Researcher: A glutamine on one helix of the target, a YbjN domain-containing protein from Pseudidiomarina, lies amid the contacts of our 64-residue minibinder.

The target sequence is MRNTGLKLAMLLAIFSASSQAQVGGTDAEENYDKRVKIALQETDFNYEIDEDGDFKLVMEFDDARSQVVYVSTRTYRLEHLEIREVWSIGHVSDTQLSAELANQFLSESSDMILGGWEQQTWGDQQVVIFRAKMSANASGETLASAIGAVSQTADDIEKELVGTDEL

The starting binder is MSWELVEKKAREIAAELLASGSPSDSKRRIYVYDPDDGSSVVVNARFRKFRVGDKFIVFYLYRR

A model of the two together, with the target as the first chain:
Amino acid sequence: MRNTGLKLAMLLAIFSASSQAQVGGTDAEENYDKRVKIALQETDFNYEIDEDGDFKLVMEFDDARSQVVYVSTRTYRLEHLEIREVWSIGHVSDTQLSAELANQFLSESSDMILGGWEQQTWGDQQVVIFRAKMSANASGETLASAIGAVSQTADDIEKELVGTDEL
Amino acid sequence: MSWELVEKKAREIAAELLASGSPSDSKRRIYVYDPDDGSSVVVNARFRKFRVGDKFIVFYLYRR
């Protein structure tokens, strides 16, 4: 999961929960971006808002598998762009990734229409995340497409890697 | 090649998979011919069936 060391550093920088109510969809706290809530209300997806104000969705597949996807409340500006991120964990390793596996993630990213793989260090773990970046003002339909793509991409790799028995 | 043709074909396959009760995870090679310029492309696509409430939808990904 998320590494507590990196999470703690991000929590110190964010301070998203100054005096918190814990809710999904009816939160009295204003640590989340209402644009995301409005967009998600246009979908049939269930979500909850976490302590950081991020939107957590558990996407369920027909074959009893599921995948967690996050839509970040924080956006980033680059000139005329305001960017929102949609992301999901595809792989977690207690050791450094092999060069073969790291190259696989890089080469697969080159063919993707939306998003790419990235590696982060969360405490003692290597976390491989699939991340898509889009307009902060994405419509519900656009956001639903991104959530579907991100969740499917992340679960597809988890399914493939378990099948190899080398993880 | 108009990639709208690829998208349209993918949507058609997704609809067929949903209606037929097909497997929840299907890989397909999509052949598309563009009559406007005579070009063609083959793309690999993967279709996954998602449960949303008491219904299903089919999402798909294809690589360029």

How are changes judged?

Modeller: Every structure here, and every verdict on binding, comes from calculation rather than measurement. That glutamine is the target's Q152. Each candidate is compared with the template, the best design so far.

Researcher: Take R to T at position 46 and F to Y at 59. The binder's R46 forms a salt bridge with target D156 and a backbone hydrogen bond with Q152; F59 rests on target G148.

Modeller: The pair is predicted to be strongly deleterious. T46 hydrogen bonds to Q152 but gives up the salt bridge, while Y59 adds contact with target F45. Either change could be responsible.

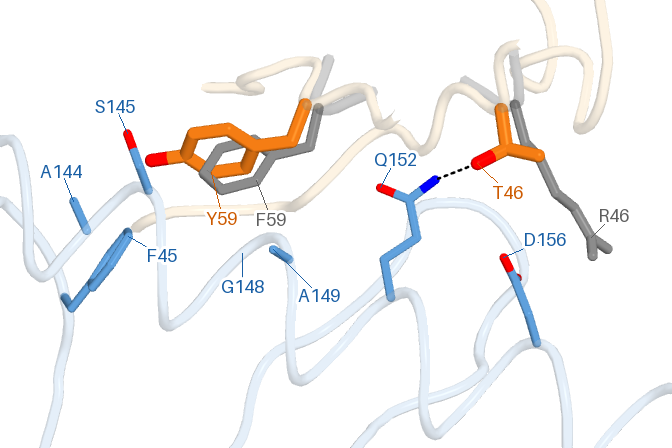
R46T and F59Y near target F45, G148, Q152 and D156, with old side chains gray, new ones orange and target residues blue. Throughout, dashed lines are the polar contacts of just the one model drawn; some don't hold up in repeat predictions, and the text doesn't count them.

Researcher: And F to Y at position 59 alone, on the ring touching target G148?

Modeller: The calculation strongly disfavors it and finds no reliable binding arrangement. The added hydroxyl may be hard to accommodate in this particular template.

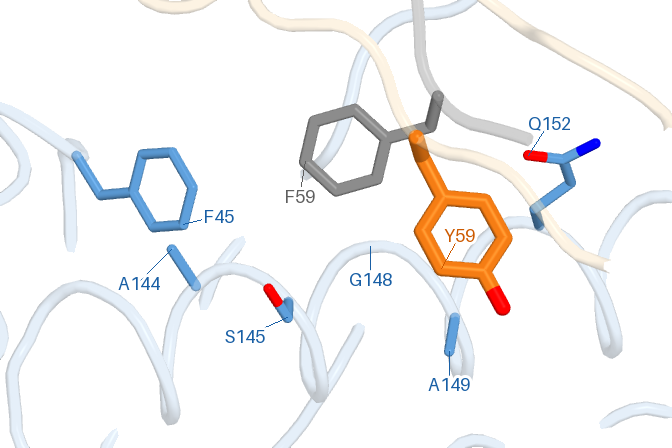
F59Y beside target F45, G148 and Q152.

Researcher: Consider S to T at position 24, V to T at 52, F to M at 59 and R to F at 64. In order, these touch target D62, D44 and F45, G148, and S110 and D111.

Modeller: That set is heavily disfavored, and its placement is uncertain. Losing the ring at 59 or the hydrogen-bonding side chain at 64 could matter, but neither is isolated.

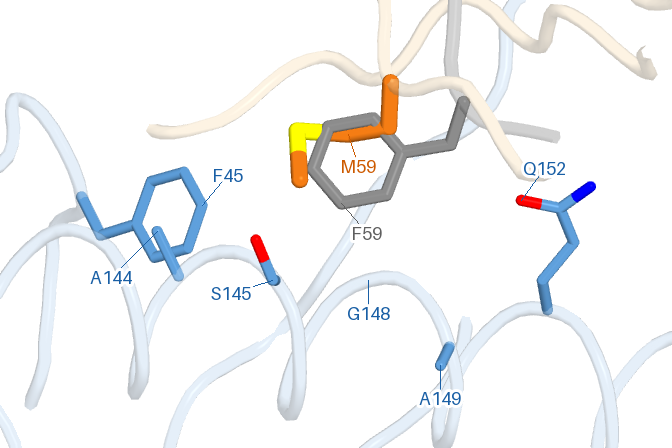
F59M near target F45, A144 and G148.

Researcher: What about F to L at position 47, R to D at 51, K to N at 55 and F to N at 59? F47 grazes target Q152, R51 and K55 form salt bridges with target D62 and D44, and F59 covers G148.

Modeller: They are predicted to be very deleterious, with no dependable complex. An aspartate at 51 would face acidic neighbors, one possible cause.

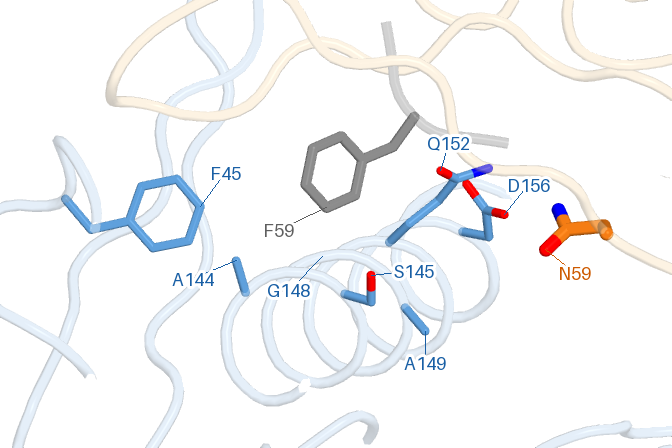
F59N laid onto the template's pose, near target F45, G148 and Q152.

Researcher: Suppose we combine R to T at position 46, R to K at 51, Y to F at 60 and L to Q at 61. R46 meets target Q152 and D156, R51 meets E60 and D62, Y60 brushes Q152, and L61 lies against A149, Q152 and T153.

Modeller: This candidate is favored and becomes the template, with all four changes. Q61 hydrogen bonds to target T153 and the A149 backbone, and T46 to Q152. K51 keeps its backbone bond to target E60, while F60 remains peripheral. New hydrogen bonds may outweigh the lost salt bridges, though the credit cannot be divided.

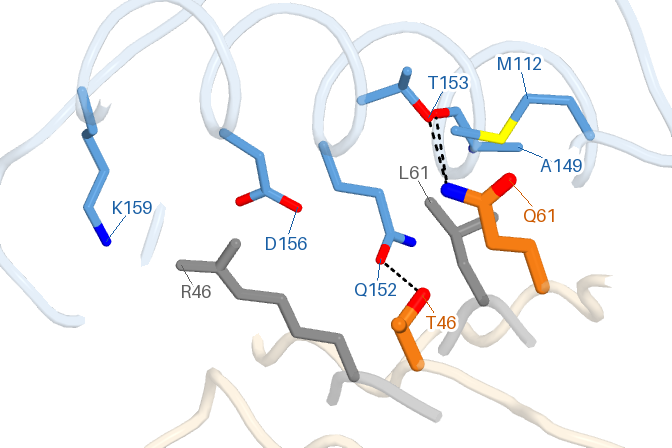
L61Q and R46T near target A149, Q152, T153 and D156.

Researcher: How do D to Y at position 25 and F to M at 59 fare? D25 pairs with target K159, close to D156, and F59 now contacts target F45, A144, S145 and G148.

Modeller: The calculation disfavors them sharply and cannot place the binder reliably. A charge pair goes, and flexible methionine may cover the helix less well than a flat ring.

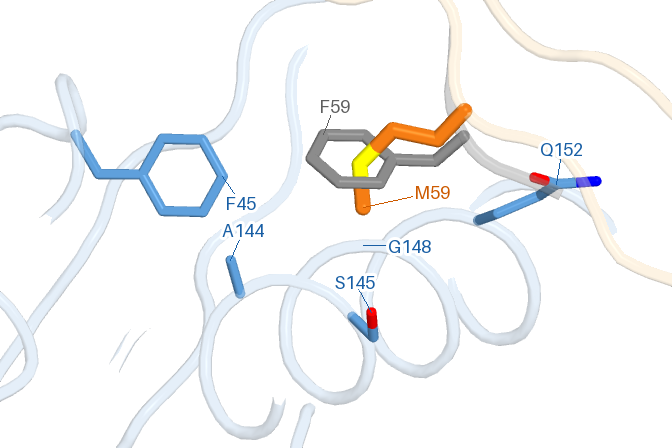
F59M beside target F45, A144, S145 and G148.

Researcher: And just R to K at position 63, which leans on target D111?

Modeller: It is predicted to be strongly deleterious. K63 hardly reaches D111, and the binder's Q61 loses its bond to target A149. Since the charge is unchanged, arginine's reach and broad tip probably matter.

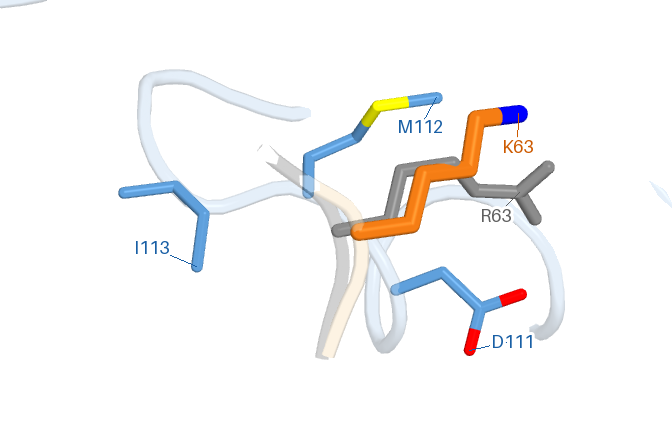
R63K near target D111, M112 and I113.

Researcher: Take T to L at position 46, K to N at 51, F to Q at 60 and R to N at 63. T46 bonds to target Q152, K51 to the E60 backbone, F60 skims Q152, and R63 touches D111.

Modeller: These are strongly disfavored, leaving no trustworthy pose. Leucine's side chain cannot hydrogen bond, and asparagine at 63 is shorter even than lysine; both may contribute.

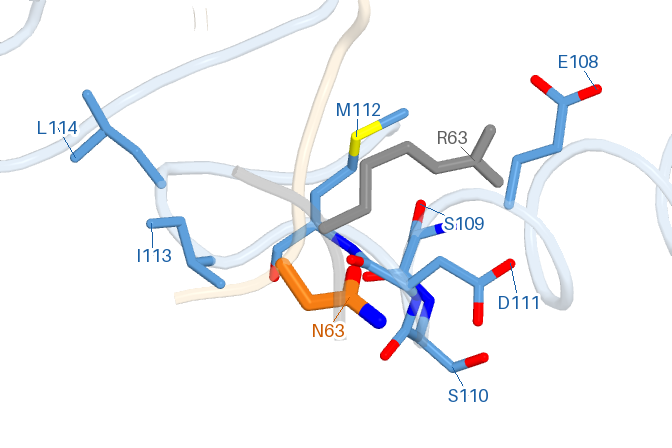
R63N laid onto the template's pose, beside target D111, M112 and I113.

Researcher: What of D to S at position 25, R to L at 48, K to R at 55 and Q to M at 61? D25 pairs with target K159, and R48 with D63, D155 and D156. K55 has no lasting partner, and Q61 bonds to target A149 and T153.

Modeller: The predicted effect is severely deleterious, and the binding arrangement is unresolved. Leucine at 48 would leave an acidic cluster without its positive partner, though other polar contacts go too.

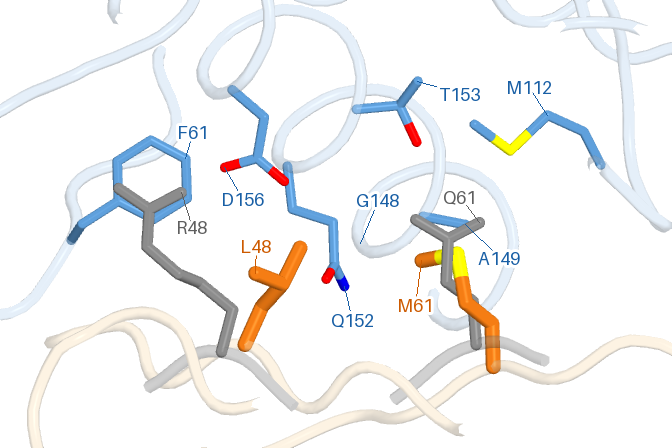
R48L and Q61M laid onto the template's pose, near target F61, Q152, T153 and D156.

Researcher: Consider R to K at position 48, in that acidic cluster, with V to L at 52, against target D44 and F45.

Modeller: The pair is disfavored. K48 keeps salt bridges to target D155 and D156 but misses D63, while L52 retains valine's partners. Arginine may span the cluster better, although leucine's bulk could also cost something.

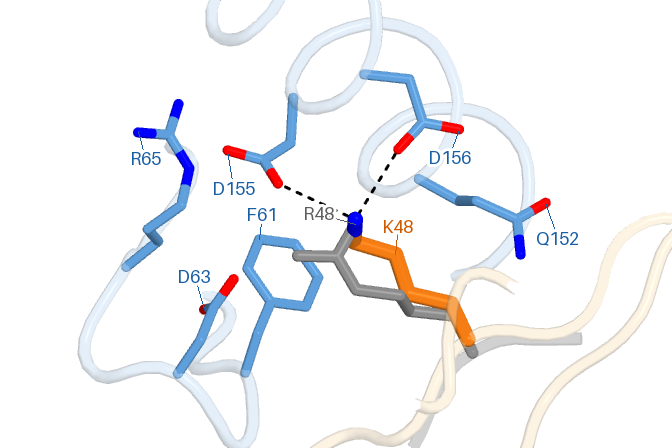
R48K among target F61, D63, D155 and D156.

Researcher: Now F to H at position 50, K to N at 51, V to L at 52 and R to Q at 64? F50 nestles against target M59, F61 and G148. K51 bonds to target E60, V52 touches D44 and F45, and R64 bonds to the backbone from S110 to M112.

Modeller: The calculation weighs heavily against them and gives no credible placement. Polar histidine may suit that greasy patch poorly, but it is one suspect among several.

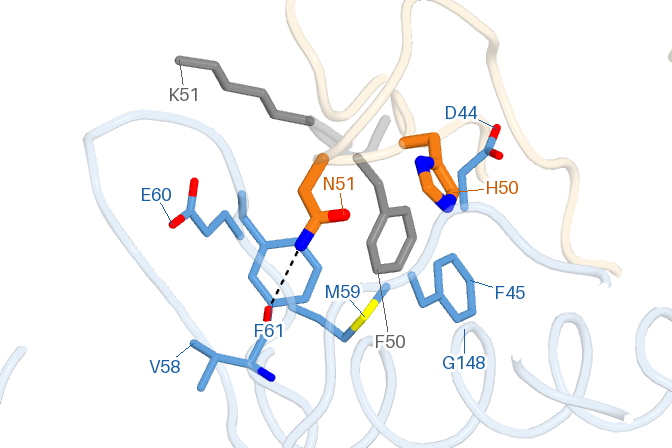
F50H and K51N near target M59, E60, F61 and G148.

Researcher: And D to N at position 25, the partner of target K159, with R to A at 64, which holds the loop around target D111?

Modeller: They are predicted to be strongly deleterious. N25 exchanges the salt bridge for a hydrogen bond to target D156, and A64 makes no lasting contact. The binder's T46 and Q61 also lose hydrogen bonds, suggesting a wider loosening.

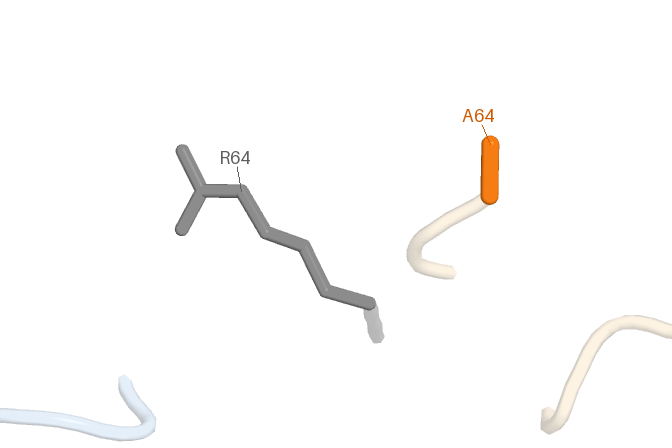
R64A with the old binder laid onto the new pose, and no target residue close enough to draw.

Researcher: Take I to Q at position 57 and F to Y at 59. I57 has no steady partner; F59 covers target F45, A144, S145 and G148.

Modeller: This pair is predicted to be beneficial, and both changes enter the template. Y59 keeps those contacts and adds a backbone hydrogen bond with target Q152, while Q57 grazes D44 and F45. The binder's Q61 switches its bonding to the backbone of target L114. Tyrosine was disfavored earlier, so its value seems to depend on Q57, the intervening changes, or both.

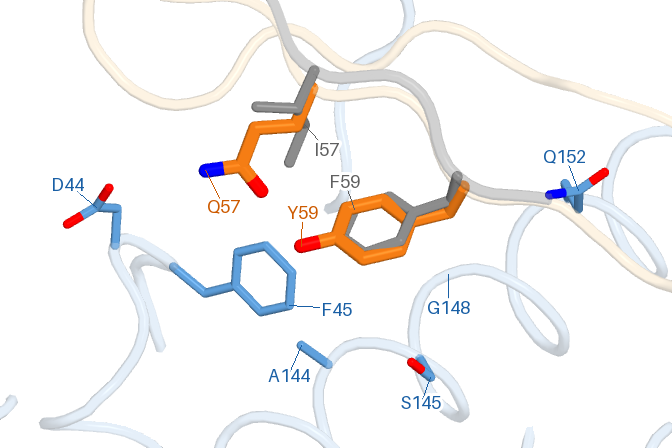
F59Y and I57Q near target D44, F45, G148 and Q152.

Researcher: What about Y to M at position 62? The tyrosine touches target I113 and pairs with its backbone.

Modeller: The calculation favors it, so it joins the template. M62 preserves both interactions, and the binder's W3 now reaches I113. The slimmer side chain may let the tryptophan approach.

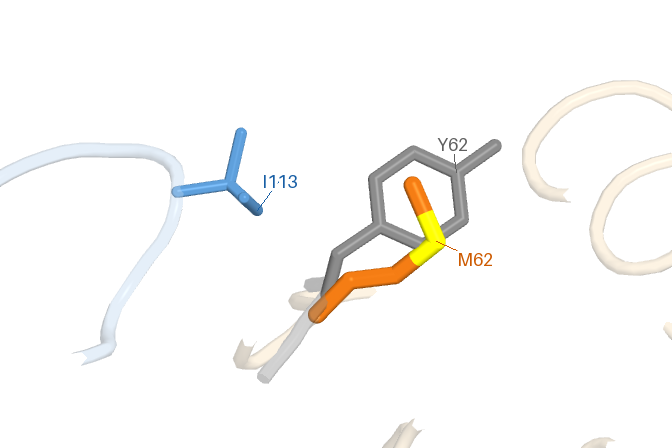
Y62M beside target I113.

Researcher: Consider K to N at position 49, K to L at 51, F to N at 60 and R to L at 64. The lysines pair with the backbones of target D62 and E60, F60 brushes A149 and Q152, and R64 grips D111 through I113.

Modeller: That candidate is strongly disfavored. N49 still bonds to target D62, but no longer backbone to backbone. L51 keeps its pairing, N60 skims target I113, and L64 lets go. Weaker anchoring at both the strand and the loop is a plausible cause.

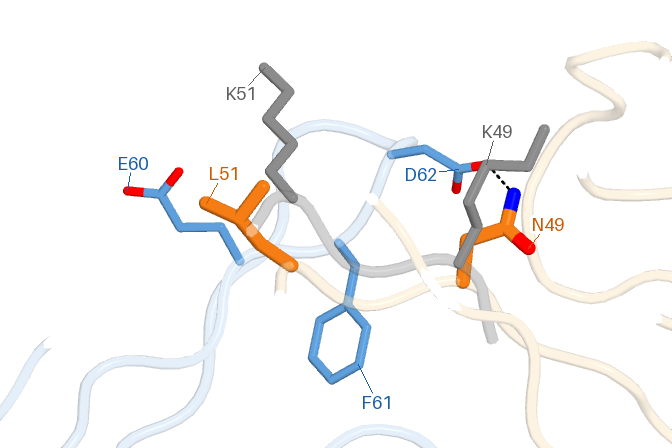
K49N and K51L along target E60, F61 and D62.

Researcher: And S to L at position 24, F to L at 50, F to R at 56 and Q to I at 61? S24 and F56 contact target D62, F50 meets M59, F61 and G148, and Q61 bonds to L114.

Modeller: They are predicted to be highly deleterious, without a dependable pose. Lost side-chain hydrogen bonds and aromatic packing could each contribute.

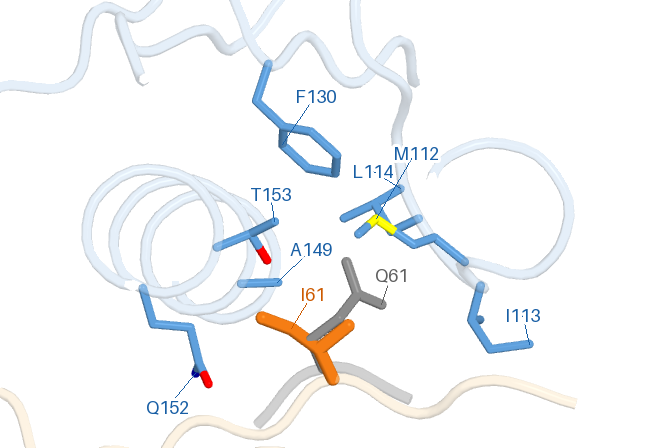
Q61I laid onto the template's pose, near target M112, L114 and Q152.

Researcher: Which design comes out best?

Modeller: The template carrying T46, K51, Q57, Y59, F60, Q61 and M62. It is predicted to bind far better than the start, with a confidently modelled interface.

Its sequence is MSWELVEKKAREIAAELLASGSPSDSKRRIYVYDPDDGSSVVVNATFRKFKVGDKFQVYFQMRR

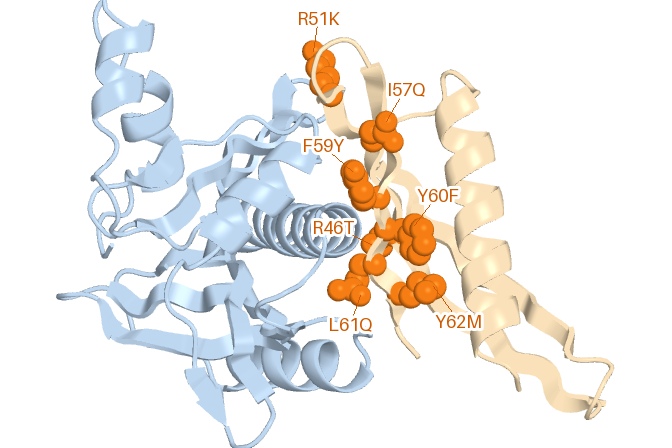
The final complex, with the target pale blue, the binder pale orange and side chains differing from the start as orange spheres.

Researcher: What does this target want from a binder?

Modeller: The predictions favor a strand whose backbone, at binder positions 49 and 51, pairs with target D62 and E60. They favor aromatic rings at 50 and 59 around target G148, with tyrosine at 59 only in the later setting. Arginine at 48 suits the acidic patch at target D155 and D156, and aspartate at 25 complements K159. Polar T46 and Q61 supply hydrogen bonds to target Q152 and L114. At the target's D111 to I113 loop, the preference is methionine at 62 and arginines at 63 and 64.

Avoid shortening those arginines, removing the rings or making the polar anchors greasy. The evidence is clearest at 62 and 63, each changed alone; most other preferences are inferred from combined changes.